# Designing a minibinder against a Chloroflexota phosphohydrolase

This site on a phosphohydrolase from Chloroflexota poses a problem of mixed chemistry. Its prolines and aliphatic side chains lie among glutamates, glutamines and exposed backbone, so a binder must cover nonpolar surface while satisfying the polar groups beside it.

Target sequence: MAQRTDEDIKEKFDNSFTRKFGFPMRRPVDKIMDELRPTHIEFIQQSPFCVMATSDTTGRCDASPKGGLPGFIKVLNTRQILIPDVAGNRLFQSYQNTSENPHIGLIFFIPGVNETVRVNGSVEIVSEQELKRLEIELEVQNPDEKAKVLQGMLVTIGEAYGHCPRAFTFADLWDKDQIDANSGTPKKLND

The starting design, a 91-residue minibinder, faced the site with a four-stranded sheet and its loops.

Starting sequence: MSKEEIKKKVKEAKEIVRKELKKQGLEDIIIQLNVIPEDRMIILNVSLKAEKLEGFNPDDLDLEDKKFEIKFSQFVNKEMARLTFIFYILN

In silico complex, binder last:
């Protein structure tokens, strides 16, 4: 487990927020690892869903959901994961961002669980040919005839940590009654 | 661990999974492998049609073993199920 000194905390977290509200306490920062721990790996293996954040060099951001059967995100080792890249959605904002700026953020979810795993790092595109040469298989949950894995996004991990956001409690995000009340009524958002 | 030691442990882990699932009527399964040597971790994933899990009881799995600590989880939606076995290789 990586341990930080008070000077390291000031260097990394010196910004307008911490100057106004205080620097993080040493214990919360110590949970940030430079590699995946076994509990992070277990969480990722049980996660059917994550969001990937990217930005261009000017800081304009995109957030993109990724989903599949638990374990569709393959953990190669404690410092690298592979995310499947599916042609069927045809929205390539994340690709354009990563071609200019390889930095990404990931947040993994398990429905019903009030914890997340966060992973920050850098991405490079790994071709289907390279995946075959490395004997790596990627999955897409419930693929239709049009959703095929074209390539992988290899993430090199800079930071990994667990986080229990209060937002889950505030939103009652996994409340079954709330979910049932909302289900079955489509929303038309793109007219 | 050497590549040969990992290969032997993977074979042993697969045998445990096949045996335990066969006891509950799940045969001809496809096991997808992931190994993380740094943590002495073997991850075995099994994908099945959800209907094949009728009568499956995870409490009936015998996951006690001298060579491994074994963790199990499952995910089931309307069409598919994922059974996940995580093996930690013991010294």
């Amino acid at each position: 487990m990586a341990q930080r000194t008070d000077e390291d905390i000031k260097e990394k977290f010196d910004n307008s927020f911490t100057r106004k509200f205080g620097f993080p306490m040493r214990r919360p920062v110590d949970k940030i690892m430079d590699e995946l721990r076994p509990t992070h790996i277990e969480f990722i293996q049980q996660s059917p869903f994550c969001v990937m954040a990217t930005s261009d060099t000017t800081g304009r951001c995109d957030a993109s959901p990724k989903g599949g059967l638990p374990g569709f995100i393959k953990v190669l080792n404690t410092r690298q994961i592979l995310i499947p890249d599916v042609a069927g959605n045809r929205l390539f904002q994340s690709y354009q961002n990563t071609s200019e700026n390889p930095h990404i953020g990931l947040i993994f979810f398990i429905p019903g669980v009030n914890e997340t795993v966060r992973v920050n790092g850098s991405v490079e595109i790994v071709s289907e040919q390279e995946l075959k040469r490395l004997e790596i298989e990627l999955e897409v949950q419930n693929p239709d005839e049009k959703a095929k894995v074209l390539q992988g996004m290899l993430v090199t991990i800079g930071e990994a940590y667990g986080h229990c956001p209060r937002a889950f409690t505030f939103a009652d995000l996994w409340d079954k009654d709330q979910i049932d009340a909302n289900s079955g009524t489509p929303k038309k958002l793109n007219d | 661990m050497s590549k040969e030691e990992i290969k032997k442990k993977v074979k042993e882990a697969k045998e445990i999974v096949r045996k335990e699932l066969k006891k509950q009527g799940l045969e001809d399964i496809i096991i997808q492998l992931n190994v993380i040597p740094e943590d002495r971790m073997i991850i075995l994933n099994v994908s099945l049609k959800a209907e094949k899990l009728e009568g499956f009881n995870p409490d009936d799995l015998d996951l006690e073993d001298k060579k491994f600590e074994i963790k199990f989880s499952q995910f089931v939606n309307k069409e598919m199920a994922r059974l996940t076995f995580i093996f930690y290789i013991l010294n």

All structures and binding effects described here were computed, and none was measured. Each trial made one change to the reference, meaning the best design up to that point, and was compared with it.

## The sheet and the target's proline-bearing loops

The first trial put aspartate in place of the binder's loop residue Glu79, which grazed the target's Asn142. The predicted interaction was neither stronger nor weaker. Aspartate kept the charge and the glancing contact, so length seemed unimportant here, and Glu79 stayed.

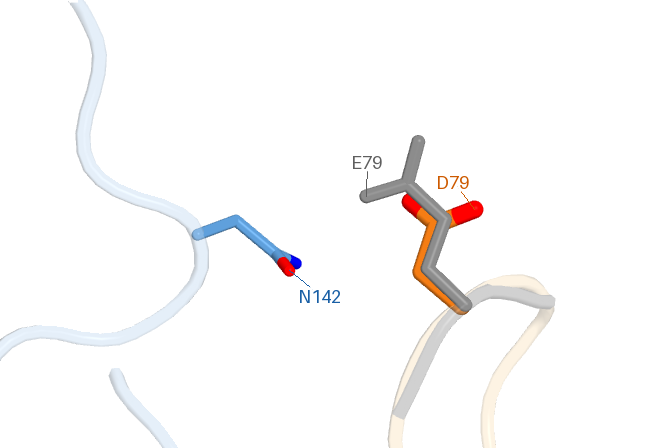
Aspartate in place of Glu79 near Asn142, with the old side chain gray, the new one orange and target residues blue. These views use one predicted model apiece and draw its polar contacts as dashes; a bond that most other predictions lack is treated as absent in the text.

Next came leucine in place of Arg82, on the binder's fourth strand. Arginine lay against the target's Leu69 and Pro70, hydrogen-bonded to the Pro70 backbone and formed a salt bridge with Glu139. The variant was predicted to be a far weaker binder. Leucine retained only the Pro70 packing, and the binder's Phe75 lost the target's Pro48. A short hydrocarbon probably could not replace arginine's reach and polar tip.

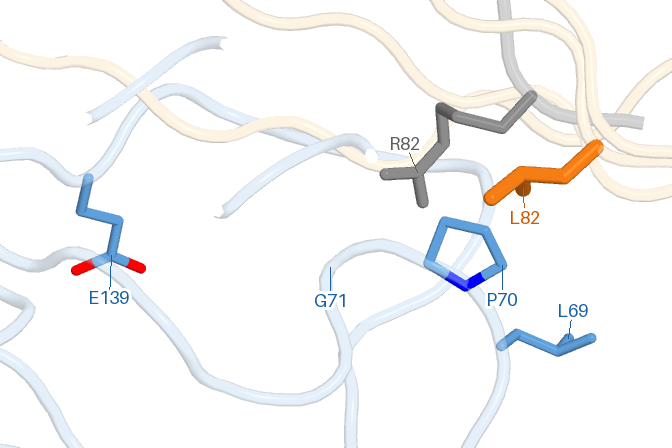
Leucine in place of Arg82, with the target's Leu69, Pro70 and Glu139.

Tryptophan was tried in place of Phe75, a third-strand residue resting on the target's Pro48, Leu69 and Pro70. Modelled binding was about equally strong. The larger ring gave up Pro48 but still covered Leu69 and Pro70, which apparently sufficed. Phe75 was retained.

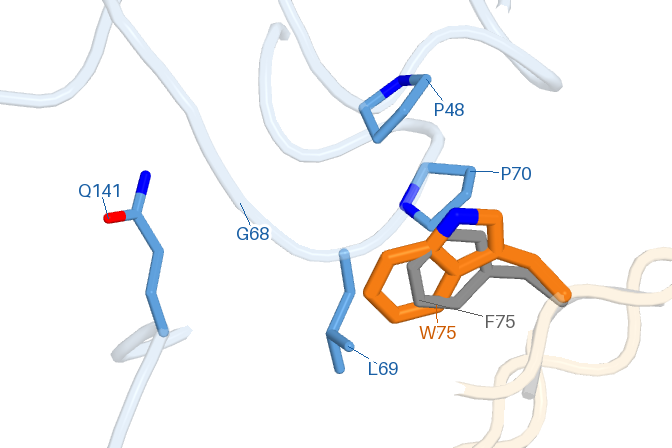
Tryptophan in place of Phe75, with the target's Pro48, Leu69 and Pro70.

Histidine in place of Ile43 altered a second-strand position that packed against the target's Gln45. Predicted affinity fell sharply. The variant could not be placed confidently on the target, so any explanation is tentative, but a polar ring may have fitted badly where a compact aliphatic group had sat.

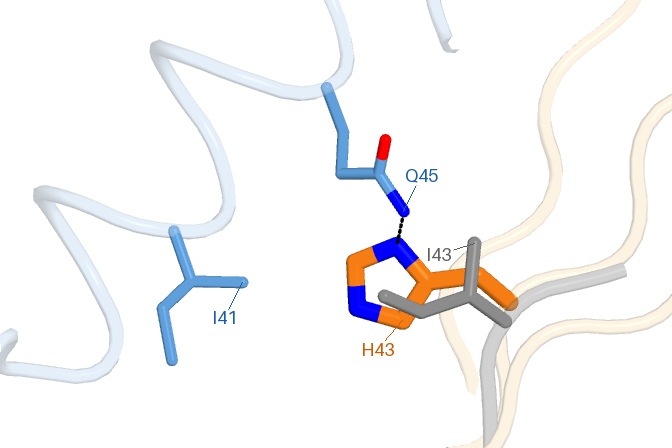
Histidine in place of Ile43, with the target's Ile41 and Gln45.

Isoleucine in place of Arg82 again removed the side chain linking the target's Leu69, Pro70 and Glu139. The result was a poorer binder in the prediction. Isoleucine touched only Leu69 and, like leucine, probably suffered from short reach and the lack of a hydrogen-bond donor.

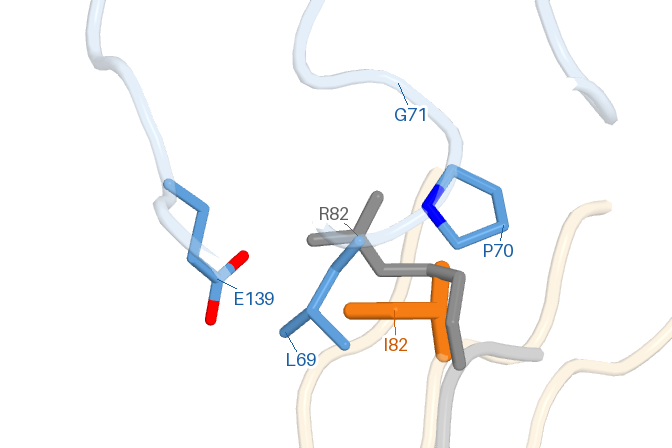
Isoleucine in place of Arg82, with the target's Leu69, Pro70 and Glu139.

With tryptophan in place of Arg82, a large ring took over the position facing those same target residues. Binding was expected to be weaker than the reference's. Tryptophan preserved the Leu69 and Pro70 packing and even the backbone hydrogen bond, though not the salt bridge. Arginine's charge or flexibility may therefore have mattered too.

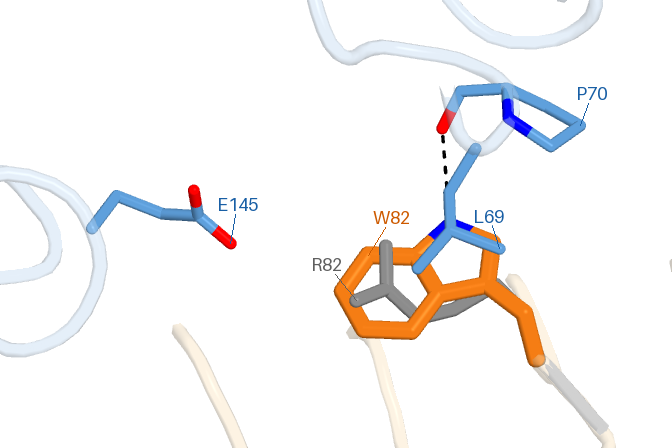
Tryptophan in place of Arg82 near the target's Leu69 and Pro70, with the old binder laid onto the new pose.

## The target's helix and the edges of the sheet

Isoleucine went in place of the binder's Met41, on the second strand, which packed against the target's Pro38 and Ile41. This weakened the predicted interaction. The new side chain only brushed the target's Ile41, and the binder's Glu38 lost the target's Thr78. Branching close to the backbone may have disturbed the neighboring loop.

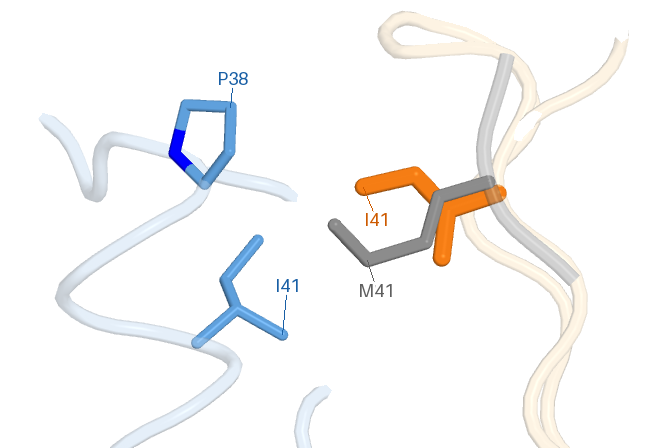
Isoleucine in place of Met41, with the target's Pro38 and Ile41.

Leucine in place of Phe75 removed the ring that covered the target's Pro48, Leu69 and Pro70. The variant was computed to be a much weaker binder, and no reliable pose emerged. Since tryptophan had been tolerated, the position probably needed a broad aromatic face, which stacks well against proline.

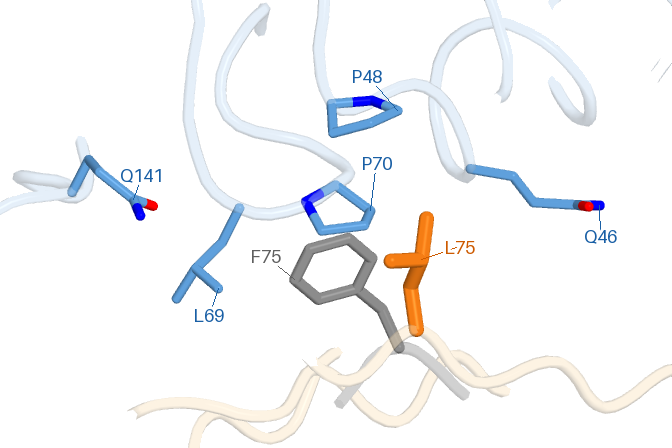
Leucine in place of Phe75, with the target's Pro48, Leu69 and Pro70.

Serine in place of Met41 put a small polar group where methionine had met the target's Pro38 and Ile41. The modelled binder was about as potent as before. Serine made no lasting contact, but the binder's Asp39 now reached the target's Ile41, perhaps compensating. Methionine seemed dispensable, although it stayed in the reference.

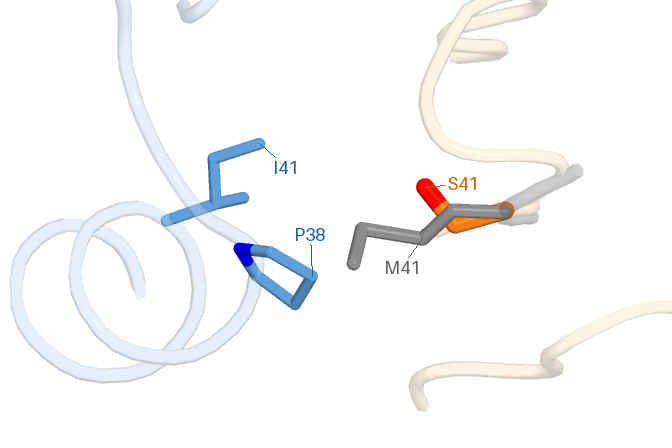
Serine in place of Met41, with the target's Pro38 and Ile41.

Lysine was tried in place of Asn34, on the first strand, which packed against the target's Lys74 and hydrogen-bonded to the Val75 backbone. Predicted affinity dropped steeply. Lysine instead packed against the target's Leu76 and bonded to its backbone, while the binder's Ile36 lost the target's Ile41. The longer chain may have shifted the strand, and its charge may have been unwelcome near Lys74.

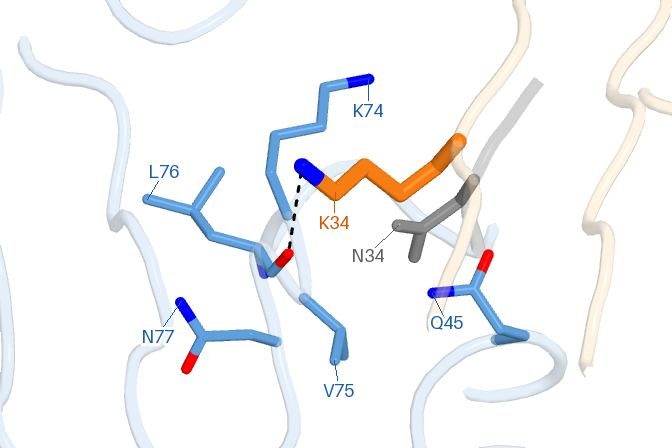
Lysine in place of Asn34, with the target's Lys74, Val75 and Leu76.

Histidine in place of the binder's Asn77 changed a loop residue that only skimmed the target's Gln141. It gave a poorer predicted binder. Histidine held no steady contact, and losing so faint a touch does not readily explain the result.

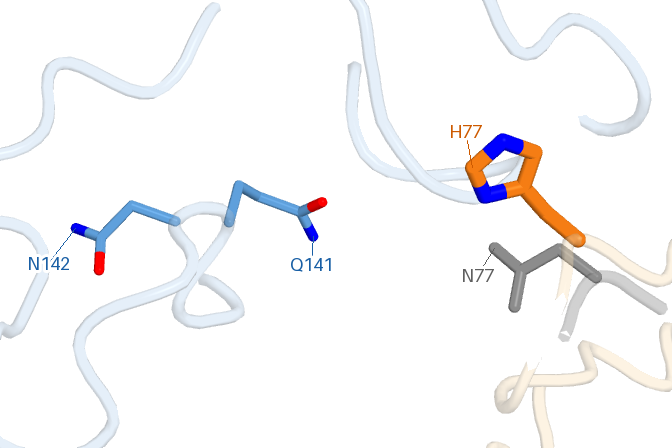
Histidine in place of the binder's Asn77, with the target's Gln141 and Asn142.

Valine in place of Met41 shortened the side chain facing the target's Pro38 and Ile41. Binding was expected to be weaker. Valine made no stable contact, and although the binder's Ile86 gained the target's Gln45, its Glu38 and Asp39 lost Thr78 and Pro38, respectively. Valine and isoleucine both branch at the beta carbon, whereas the tolerated serine does not, so branching was a likelier cause than lost packing.

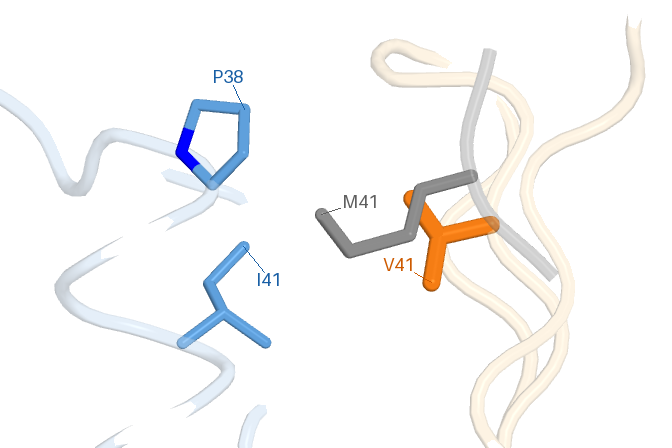
Valine in place of Met41, with the target's Pro38 and Ile41.

Histidine was placed on the second strand in place of Asn45, which made only marginal contact with the target's Gln45. The predicted interaction grew stronger, and this design became the reference. Histidine hydrogen-bonded to Gln45 and packed against it and the target's Gly71. The ring probably filled a gap while still offering a polar partner.

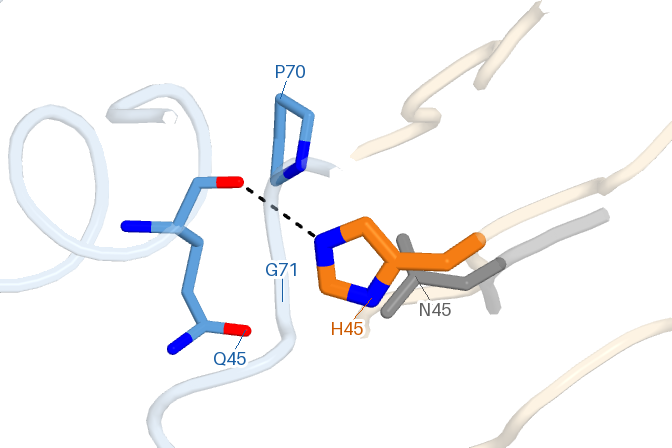
Histidine in place of Asn45, with the target's Gln45, Pro70 and Gly71.

## The flanks of the site

On that background, tyrosine went in place of the binder's loop residue Asp39, which packed against the target's Pro38. The variant was predicted to be the stronger binder and was carried forward with both changes. Tyrosine spread across the target's Leu36, Arg37, Pro38, Ile41 and Thr78 and hydrogen-bonded to the Leu36 backbone. A ring tipped with a hydroxyl plausibly suited this patch of nonpolar surface and exposed backbone.

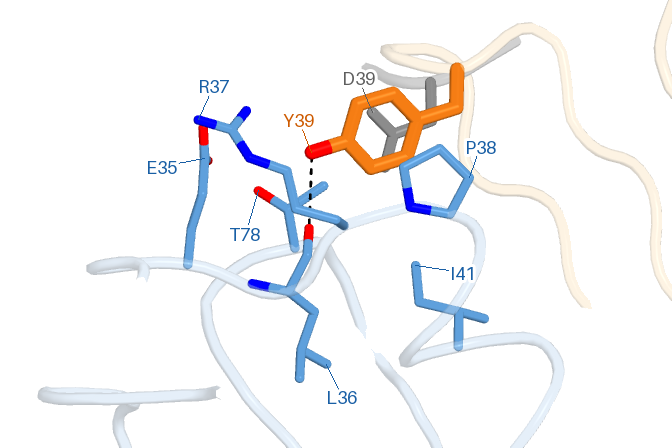
Tyrosine in place of Asp39, with the target's Leu36, Arg37, Pro38, Ile41 and Thr78.

Phenylalanine in place of Leu33 enlarged a first-strand residue that scarcely reached the target's Leu138. Computed binding stayed about level, so Leu33 remained. Phenylalanine found no steady partner. The binder's His45 moved its hydrogen bond to the backbone of the target's Gln45 and also touched Pro70, apparently an even exchange.

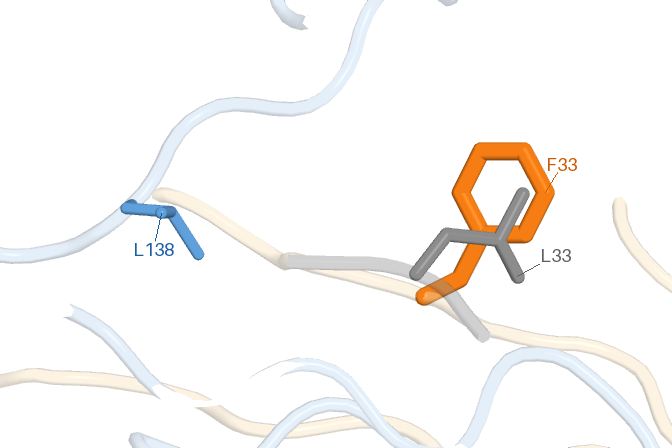
Phenylalanine in place of Leu33, with the target's Leu138.

Tyrosine was tried in place of Arg82, which in this reference packed against the target's Leu69 and Pro70 and bonded to the Pro70 backbone, without the earlier salt bridge. Predicted affinity fell greatly. Tyrosine kept the packing but lost the hydrogen bond, and the binder's Met80 left Leu69. Arginine's advantage thus seemed to go beyond pairing with Glu139, perhaps lying in a flexible chain that could both pack and donate a hydrogen bond.

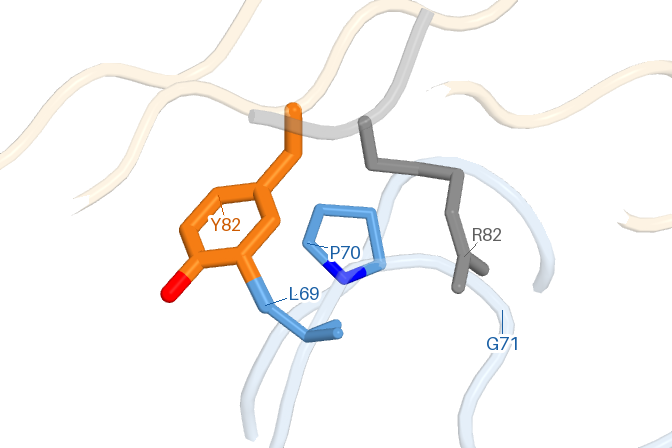
Tyrosine in place of Arg82, with the target's Leu69, Pro70 and Gly71.

## What the target wants from a binder

The best design carried histidine in place of Asn45 and tyrosine in place of Asp39. It had a confidently modelled interface and was predicted to bind far better than the start.

Final sequence: MSKEEIKKKVKEAKEIVRKELKKQGLEDIIIQLNVIPEYRMIILHVSLKAEKLEGFNPDDLDLEDKKFEIKFSQFVNKEMARLTFIFYILN

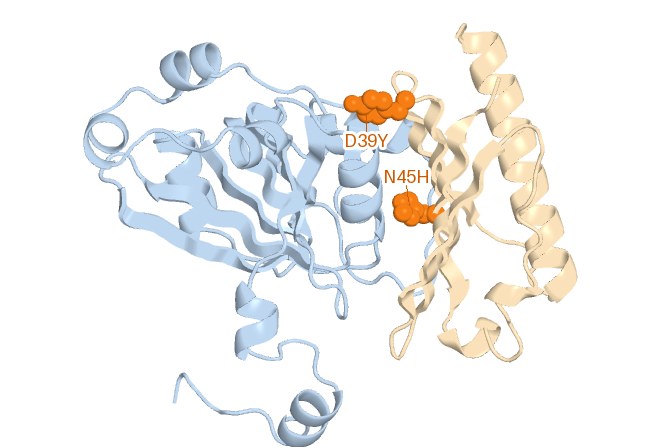
The final complex, with the target pale blue, the binder pale orange and the changed side chains as orange spheres.

The predictions favored rings that also hydrogen-bond at two binder positions: tyrosine at 39, over the target's Pro38 patch, and histidine at 45, against its Gln45. Over the target's Leu69 and Pro70, they favored an aromatic residue at binder position 75 and arginine at 82. They also favored keeping the binder's Asn34 against the Val75 backbone and its Ile43 against Gln45. The binder's Lys71, Ile86 and Tyr88 surrounded the target's Glu42, but were never varied.

The changes to avoid in the binder were beta-branched residues at 41, leucine at 75, lysine at 34, histidine at 43 or 77, and aliphatic or aromatic replacements for Arg82. The peripheral positions 33 and 79 tolerated the changes tried, with no predicted gain.